The target is a Wzt carbohydrate-binding domain-containing protein from Pseudomonadota.

Target sequence: MLRIGSPIQVFKFNPDAASFGKGGAHLTDVEFFDEHGAPLAWVVGGEQVTLRVSVYAEMSLSSPIIGFQIRDKLGQTLFGDNTFLSYCDNPVYCDSGSTISADFTFLMPMLPGGDYSVSAAVAEGTQENHVQLHWMHEALVFKSEASSVSTGLIGIPMLDIALNARSAHADEQTPQ

Starting minibinder, 64 residues: MVTDKMLDDDEFLKDFYNLIESMFSGGKPGNILWDDLTEEEKKEFREEAKKYFKELDEYLSEKN

All structures here are computed, and every statement about binding is a prediction from a modelled interface rather than a measurement.

## Mutant 1: F16I

Binder Phe16, in helix 2, rests against target Phe20 and Trp135. Changing it to isoleucine is predicted to weaken binding greatly, and the binder can no longer be placed reliably. A shorter, branched side chain probably cannot replace a ring against two aromatic partners. The starting design remains the reference, the best design so far, on which each mutant is built.

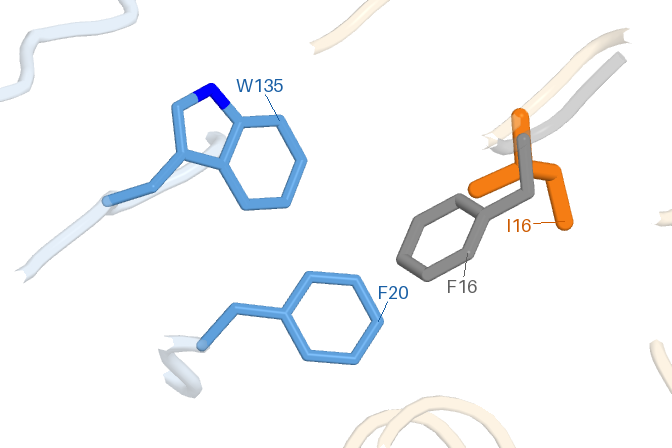
F16I near target Phe20 and Trp135, with the old side chain gray, the new one orange and target residues blue. Dashes in these pictures mark polar contacts in a single prediction; only those that persist from model to model count as bonds in the text.

## Mutant 2: E21Q

Binder Glu21 lies against target His130 and hydrogen bonds to it. Its neutral counterpart, glutamine, is predicted to weaken binding. Gln21 keeps both interactions, and binder Phe24 also reaches His130, so the contacts do not explain the loss. The negative charge itself may help here.

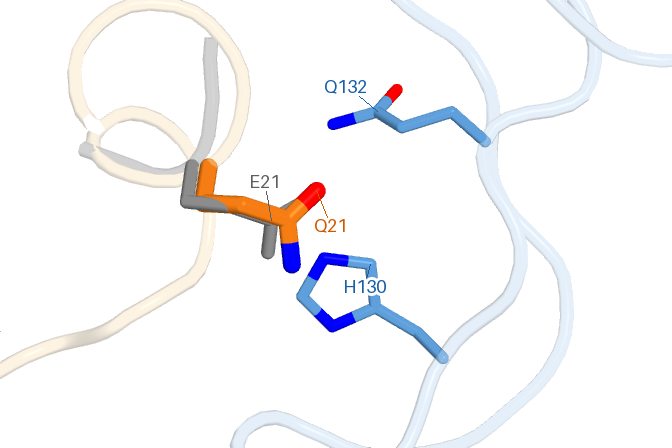
E21Q beside target His130 and Gln132.

## Mutant 3: I20Y

Binder Ile20 touches target Phe20, Gln132 and Trp135, and makes a backbone hydrogen bond with Gln132. Tyrosine here is predicted to weaken binding sharply. No dependable bound structure emerges, perhaps because the long ring is too bulky for the space among these residues.

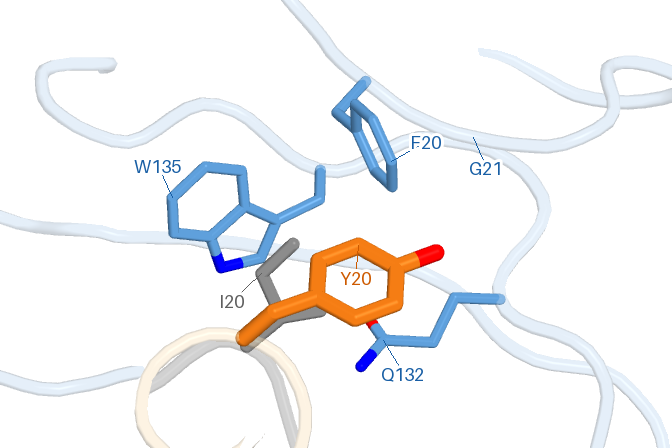
I20Y among target Phe20, Gly21, Gln132 and Trp135.

## Mutant 4: E48M

In helix 3, binder Glu48 leans on target Phe20. Methionine in its place is predicted to strengthen binding. Met48 keeps that contact and extends to target Gly21 and Lys22, suggesting that a flexible, nonpolar chain covers this loop better than a carboxylate does. E48M is carried forward in the new reference.

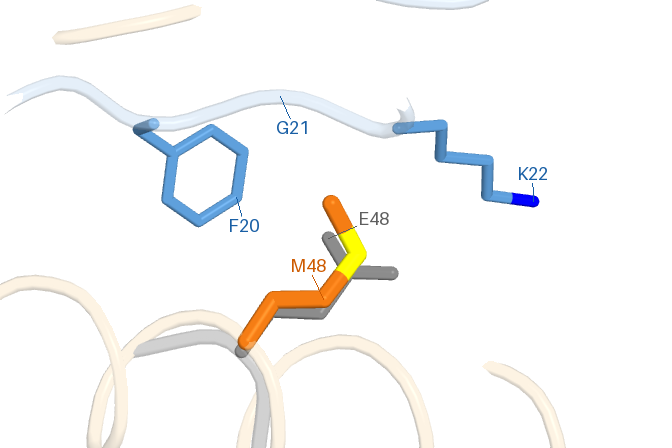
E48M alongside target Phe20, Gly21 and Lys22.

## Mutant 5: M48K

Lysine now replaces binder Met48, which spans target Phe20, Gly21 and Lys22. The substitution is predicted to weaken binding severely, leaving the binder's position uncertain. Lysine is also long and flexible, but its charge is probably unwelcome beside the target's positive Lys22.

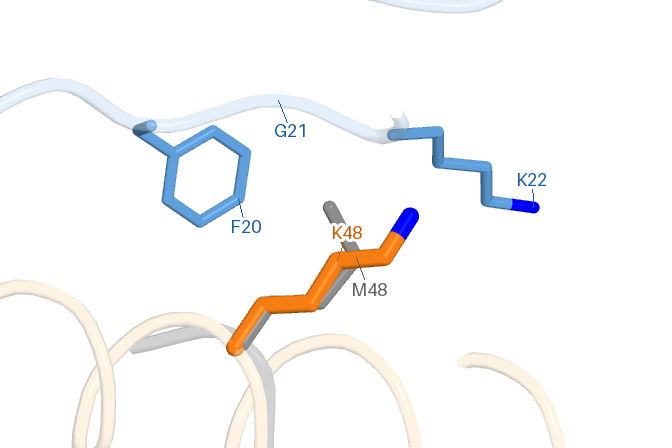
M48K overlaid on the reference pose, with target Phe20, Gly21 and Lys22.

## Mutant 6: L19M+I20L+F24E

Binder Leu19 touches target Trp135, and binder Ile20 meets target Phe20, Gln132 and Trp135. Binder Phe24 covers a strand surface that includes target Ile65, Ile66, Ala121 and Ala123. Together, the substitutions are predicted to weaken binding greatly, with no trustworthy placement. Burying glutamate on that largely hydrophobic surface is a plausible cause, though its effect cannot be separated from the other two.

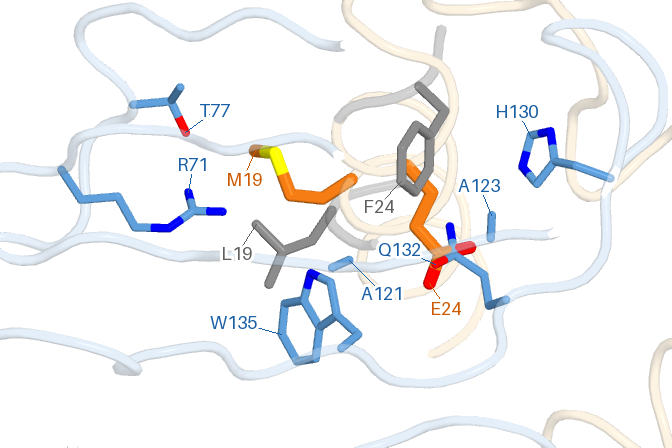
F24E and L19M overlaid on the reference pose, with target residues including Arg71, Ala121, Ala123 and Trp135.

## Mutant 7: E44Q

Binder Glu44, in helix 3, forms a salt bridge with target Lys22. Glutamine keeps the shape without the charge, and is predicted to weaken binding markedly. The model settles on no reliable complex, which suggests that the charge pair helps hold helix 3 against this loop.

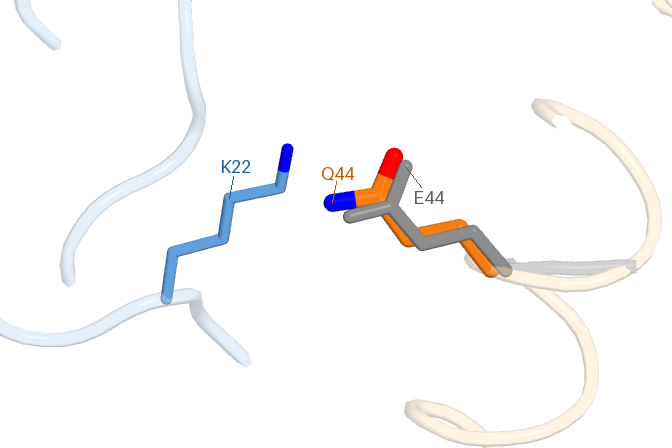
E44Q overlaid on the reference pose, with target Lys22.

## Mutant 8: A49W

Binder Ala49 only grazes target Phe20. Tryptophan at this position is predicted to weaken binding drastically, and the resulting model is too uncertain to assign contacts. The large ring may crowd either Phe20 or the binder's own helices.

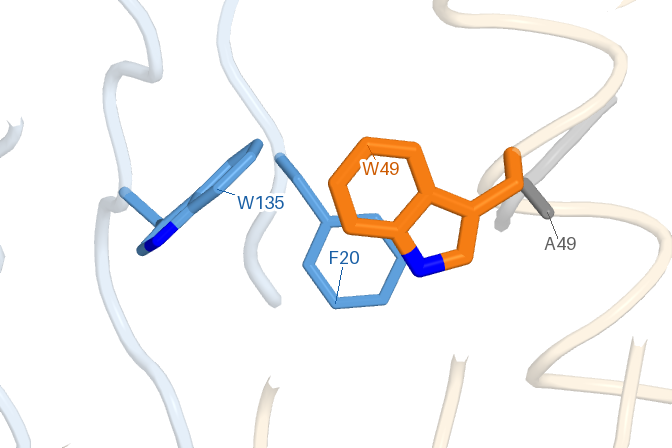
A49W overlaid on the reference pose, with target Phe20.

## Mutant 9: E55D

Farther along helix 3, binder Glu55 rests on target Ala18. Shortening it to aspartate is predicted to leave binding essentially unchanged. Asp55 scarcely reaches Ala18, and binder Ser25 loses a backbone hydrogen bond to target Gln127, so neither contact appears decisive in this design. The reference keeps Glu55.

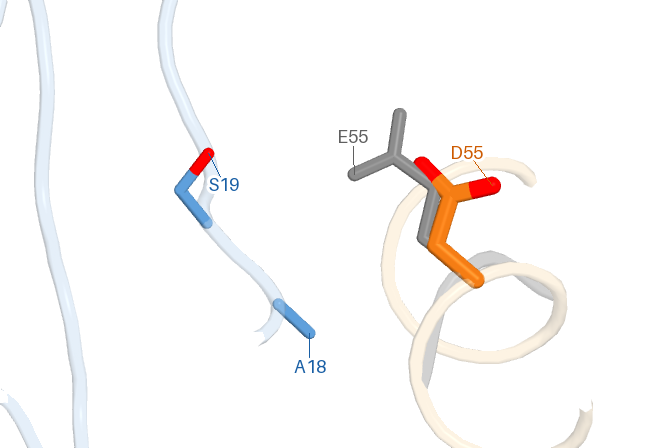
E55D next to target Ala18 and Ser19.

## Mutant 10: L19D+G30P+N31A

Binder Leu19 contacts target Trp135, while Gly30 and Asn31 in the binder's loop just brush target Glu128 and Gln127, respectively. The combination is predicted to strengthen binding.

Asp19 trades the Trp135 contact for a salt bridge with target Arg71. Ala31 settles against target Glu128, and Pro30 makes no persistent contact with the target. Binder Ile32 loses its contact with Glu128, and binder Ser25 its backbone hydrogen bond to Gln127. The new charge pair may drive the gain, and proline may stiffen the loop, but no substitution is tested alone. All three join E48M in the reference.

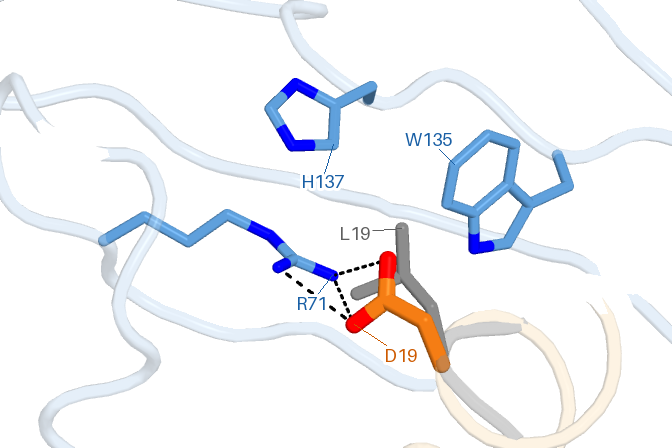
L19D with target Arg71, Trp135 and His137.

## Mutant 11: E55S

In the updated reference, binder Glu55 touches target Ala18 and hydrogen bonds to the backbone of target Ser19. Serine is predicted to weaken binding. It keeps the Ala18 contact but loses the hydrogen bond, and binder Tyr59 lets go of target Ala17. Since aspartate is tolerated in the earlier reference, an acidic group may matter more than full length.

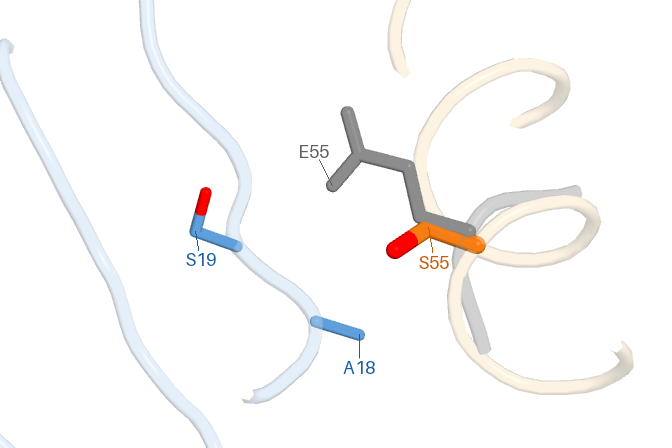
E55S next to target Ala18 and Ser19.

## Mutant 12: A49L

Leucine replaces binder Ala49, which sits at the very edge of contact with target Phe20. This is predicted to weaken binding greatly, and no convincing bound arrangement remains. With tryptophan faring similarly, the position seems to have room only for a small side chain.

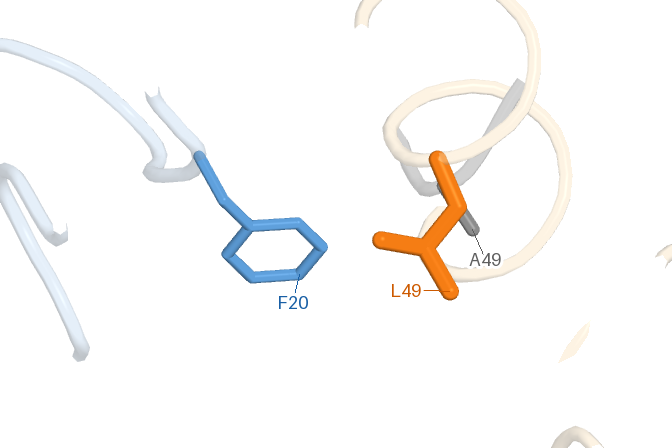
A49L overlaid on the reference pose, with target Phe20.

## Mutant 13: S22D+S25T+Y52R

Binder Ser22 hydrogen bonds to target Gln69, and binder Ser25 skims target Gln127. Binder Tyr52 lies across target Ala18, Ser19, Phe20 and Trp135. Changing all three is predicted to weaken binding severely, leaving the interface undefined. Losing the broad tyrosine contact could be responsible, as could placing a charge at position 22, but this mutant cannot apportion the blame.

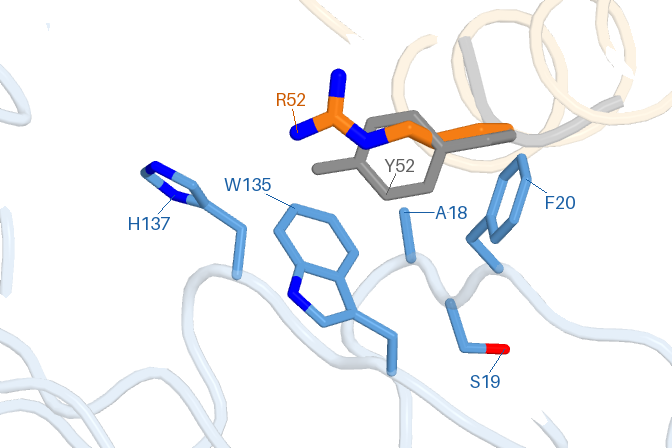
Y52R overlaid on the reference pose, with target Ala18, Ser19, Phe20, Trp135 and His137.

## Mutant 14: E21D

Binder Glu21 now hydrogen bonds to both His130 and Gln132 of the target. Aspartate, one carbon shorter, is predicted to weaken binding sharply. Asp21 bonds only to His130. Binder Phe24 gains target Val122 and His130, but helix 3 loses the Glu44 salt bridge and the contacts of Leu56 with target Ala18 and Tyr59 with target Asp16. Taken with E21Q, this suggests that both reach and charge count.

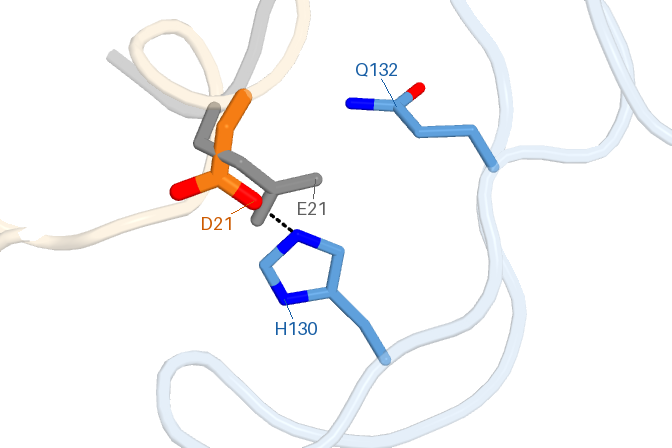
E21D beside target His130 and Gln132.

## Mutant 15: F45G

Binder Phe45 sits against target Phe20. Removing its side chain is predicted to weaken binding. Gly45 hardly meets Phe20, binder Tyr52 loses it too, and binder Phe24 loses target Ile66 and Gly67. New contacts from binder Tyr17 to target Phe20, and from binder Ile32 to target Glu128 and Asn129, may partly make up for the missing ring.

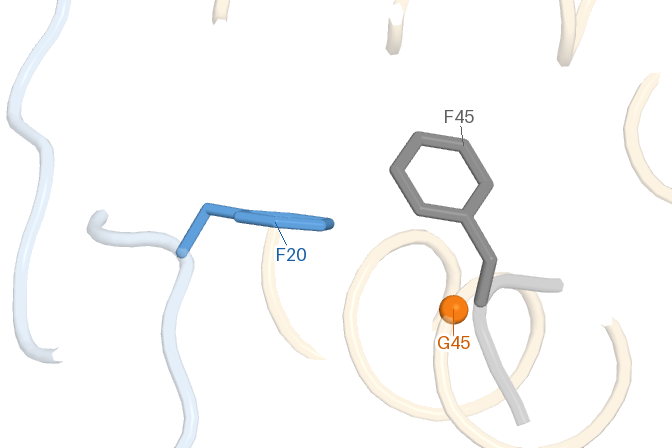
F45G facing target Phe20.

## Mutant 16: M23Y+E55R+K63I

Binder Met23 lies over target Gly67 to Gln69 and Ser119 to Ala121, with a backbone hydrogen bond to Asn82. Binder Glu55 engages target Ala18 and Ser19, while binder Lys63 has no lasting partner on the target. The trio is predicted to weaken binding drastically and yields no credible complex. Extra bulk at 23 and charge reversal at 55 are both possible causes, and neither is isolated.

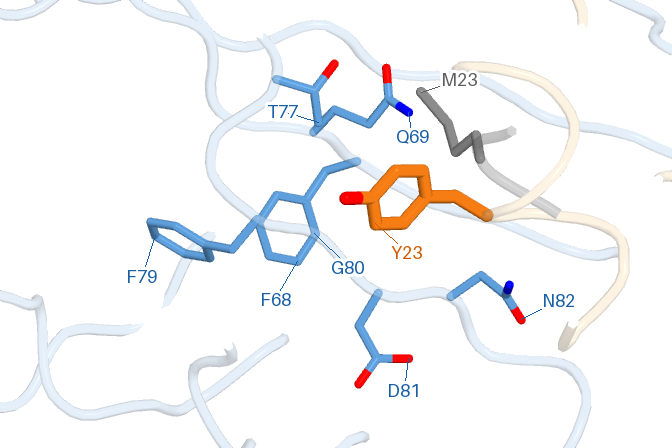
M23Y with target residues including Phe68, Gln69 and Asn82.

## Mutant 17: F45M

Methionine takes the place of binder Phe45 against target Phe20, and is predicted to weaken binding greatly. Met45 still touches Phe20, and binder Ile20 gains a backbone hydrogen bond to target Gln132, but binder Phe16 loses target Trp135. The ring at 45 may organize the surrounding aromatic cluster, although the contacts do not clearly explain why methionine fares worse than glycine.

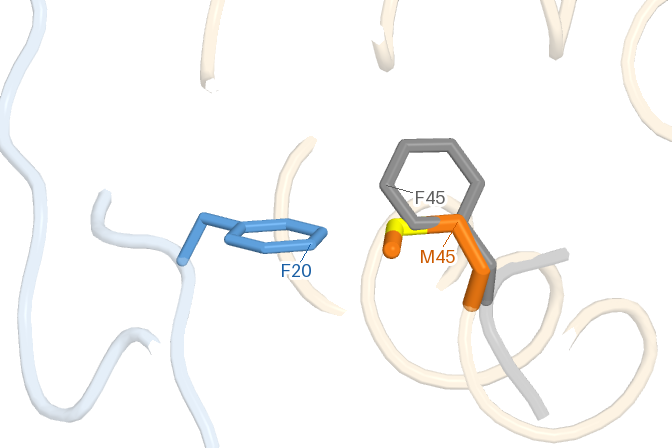
F45M facing target Phe20.

## Mutant 18: M23F

Binder Met23 bridges the target strands carrying Gly67 to Gln69 and Ser119 to Ala121. Phenylalanine here is predicted to weaken binding severely. Phe23 keeps all of methionine's contacts and adds target Trp135, but neighboring binder Phe24 loses target Ile66 and Gly67 while gaining His130. The rigid ring probably nudges Phe24 out of its seat, so a gain in contacts at one position can cost the interface as a whole.

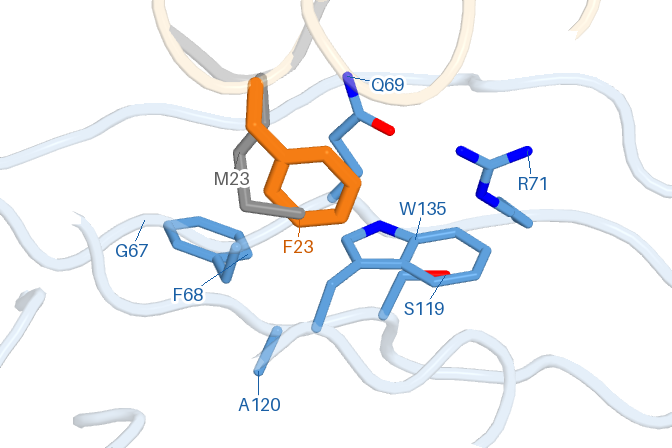
M23F with target residues including Gly67, Gln69, Ser119 and Trp135.

## The resulting design and what the predictions favor

The best design is mutant 10, carrying L19D+G30P+N31A+E48M. Relative to the start, these substitutions are predicted to strengthen binding greatly, and the interface is modelled with confidence.

Final sequence: MVTDKMLDDDEFLKDFYNDIESMFSGGKPPAILWDDLTEEEKKEFREMAKKYFKELDEYLSEKN

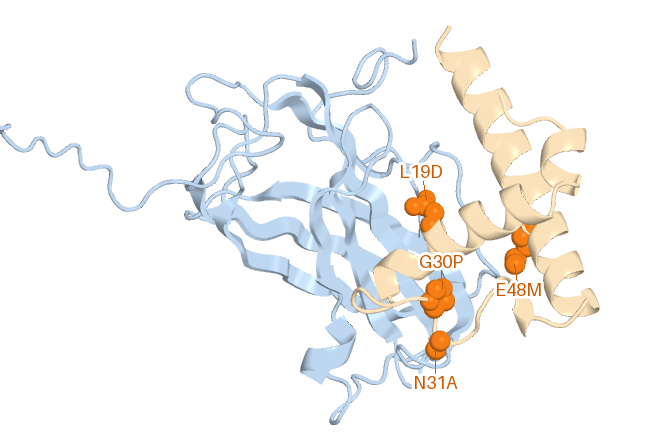
The final complex, with the target pale blue, the binder pale orange and the side chains that differ from the start as orange spheres.

The predictions favor a binder that covers two hydrophobic areas. Around target Phe20 and Trp135, they prefer aromatic rings at binder positions 16, 45 and probably 52, isoleucine at 20, methionine at 48 and a small residue at 49. On the target's strands, they prefer the binder's flexible Met23 beside Phe24, although position 24 is only changed in combination.

Polar partners surround these areas. Binder Glu21 reaches target His130 and Gln132, binder Glu44 pairs with target Lys22, and an acidic residue at 55 suits target Ala18 and Ser19. Binder Ser22 bonds to target Gln69. Binder Asp19, paired with target Arg71, is favored as a set with Pro30 and Ala31.

The predictions argue against adding bulk at 20, 23 or 49, removing the rings at 16 or 45, putting a positive charge at 48, neutralizing Glu21 or Glu44, and shortening Glu21.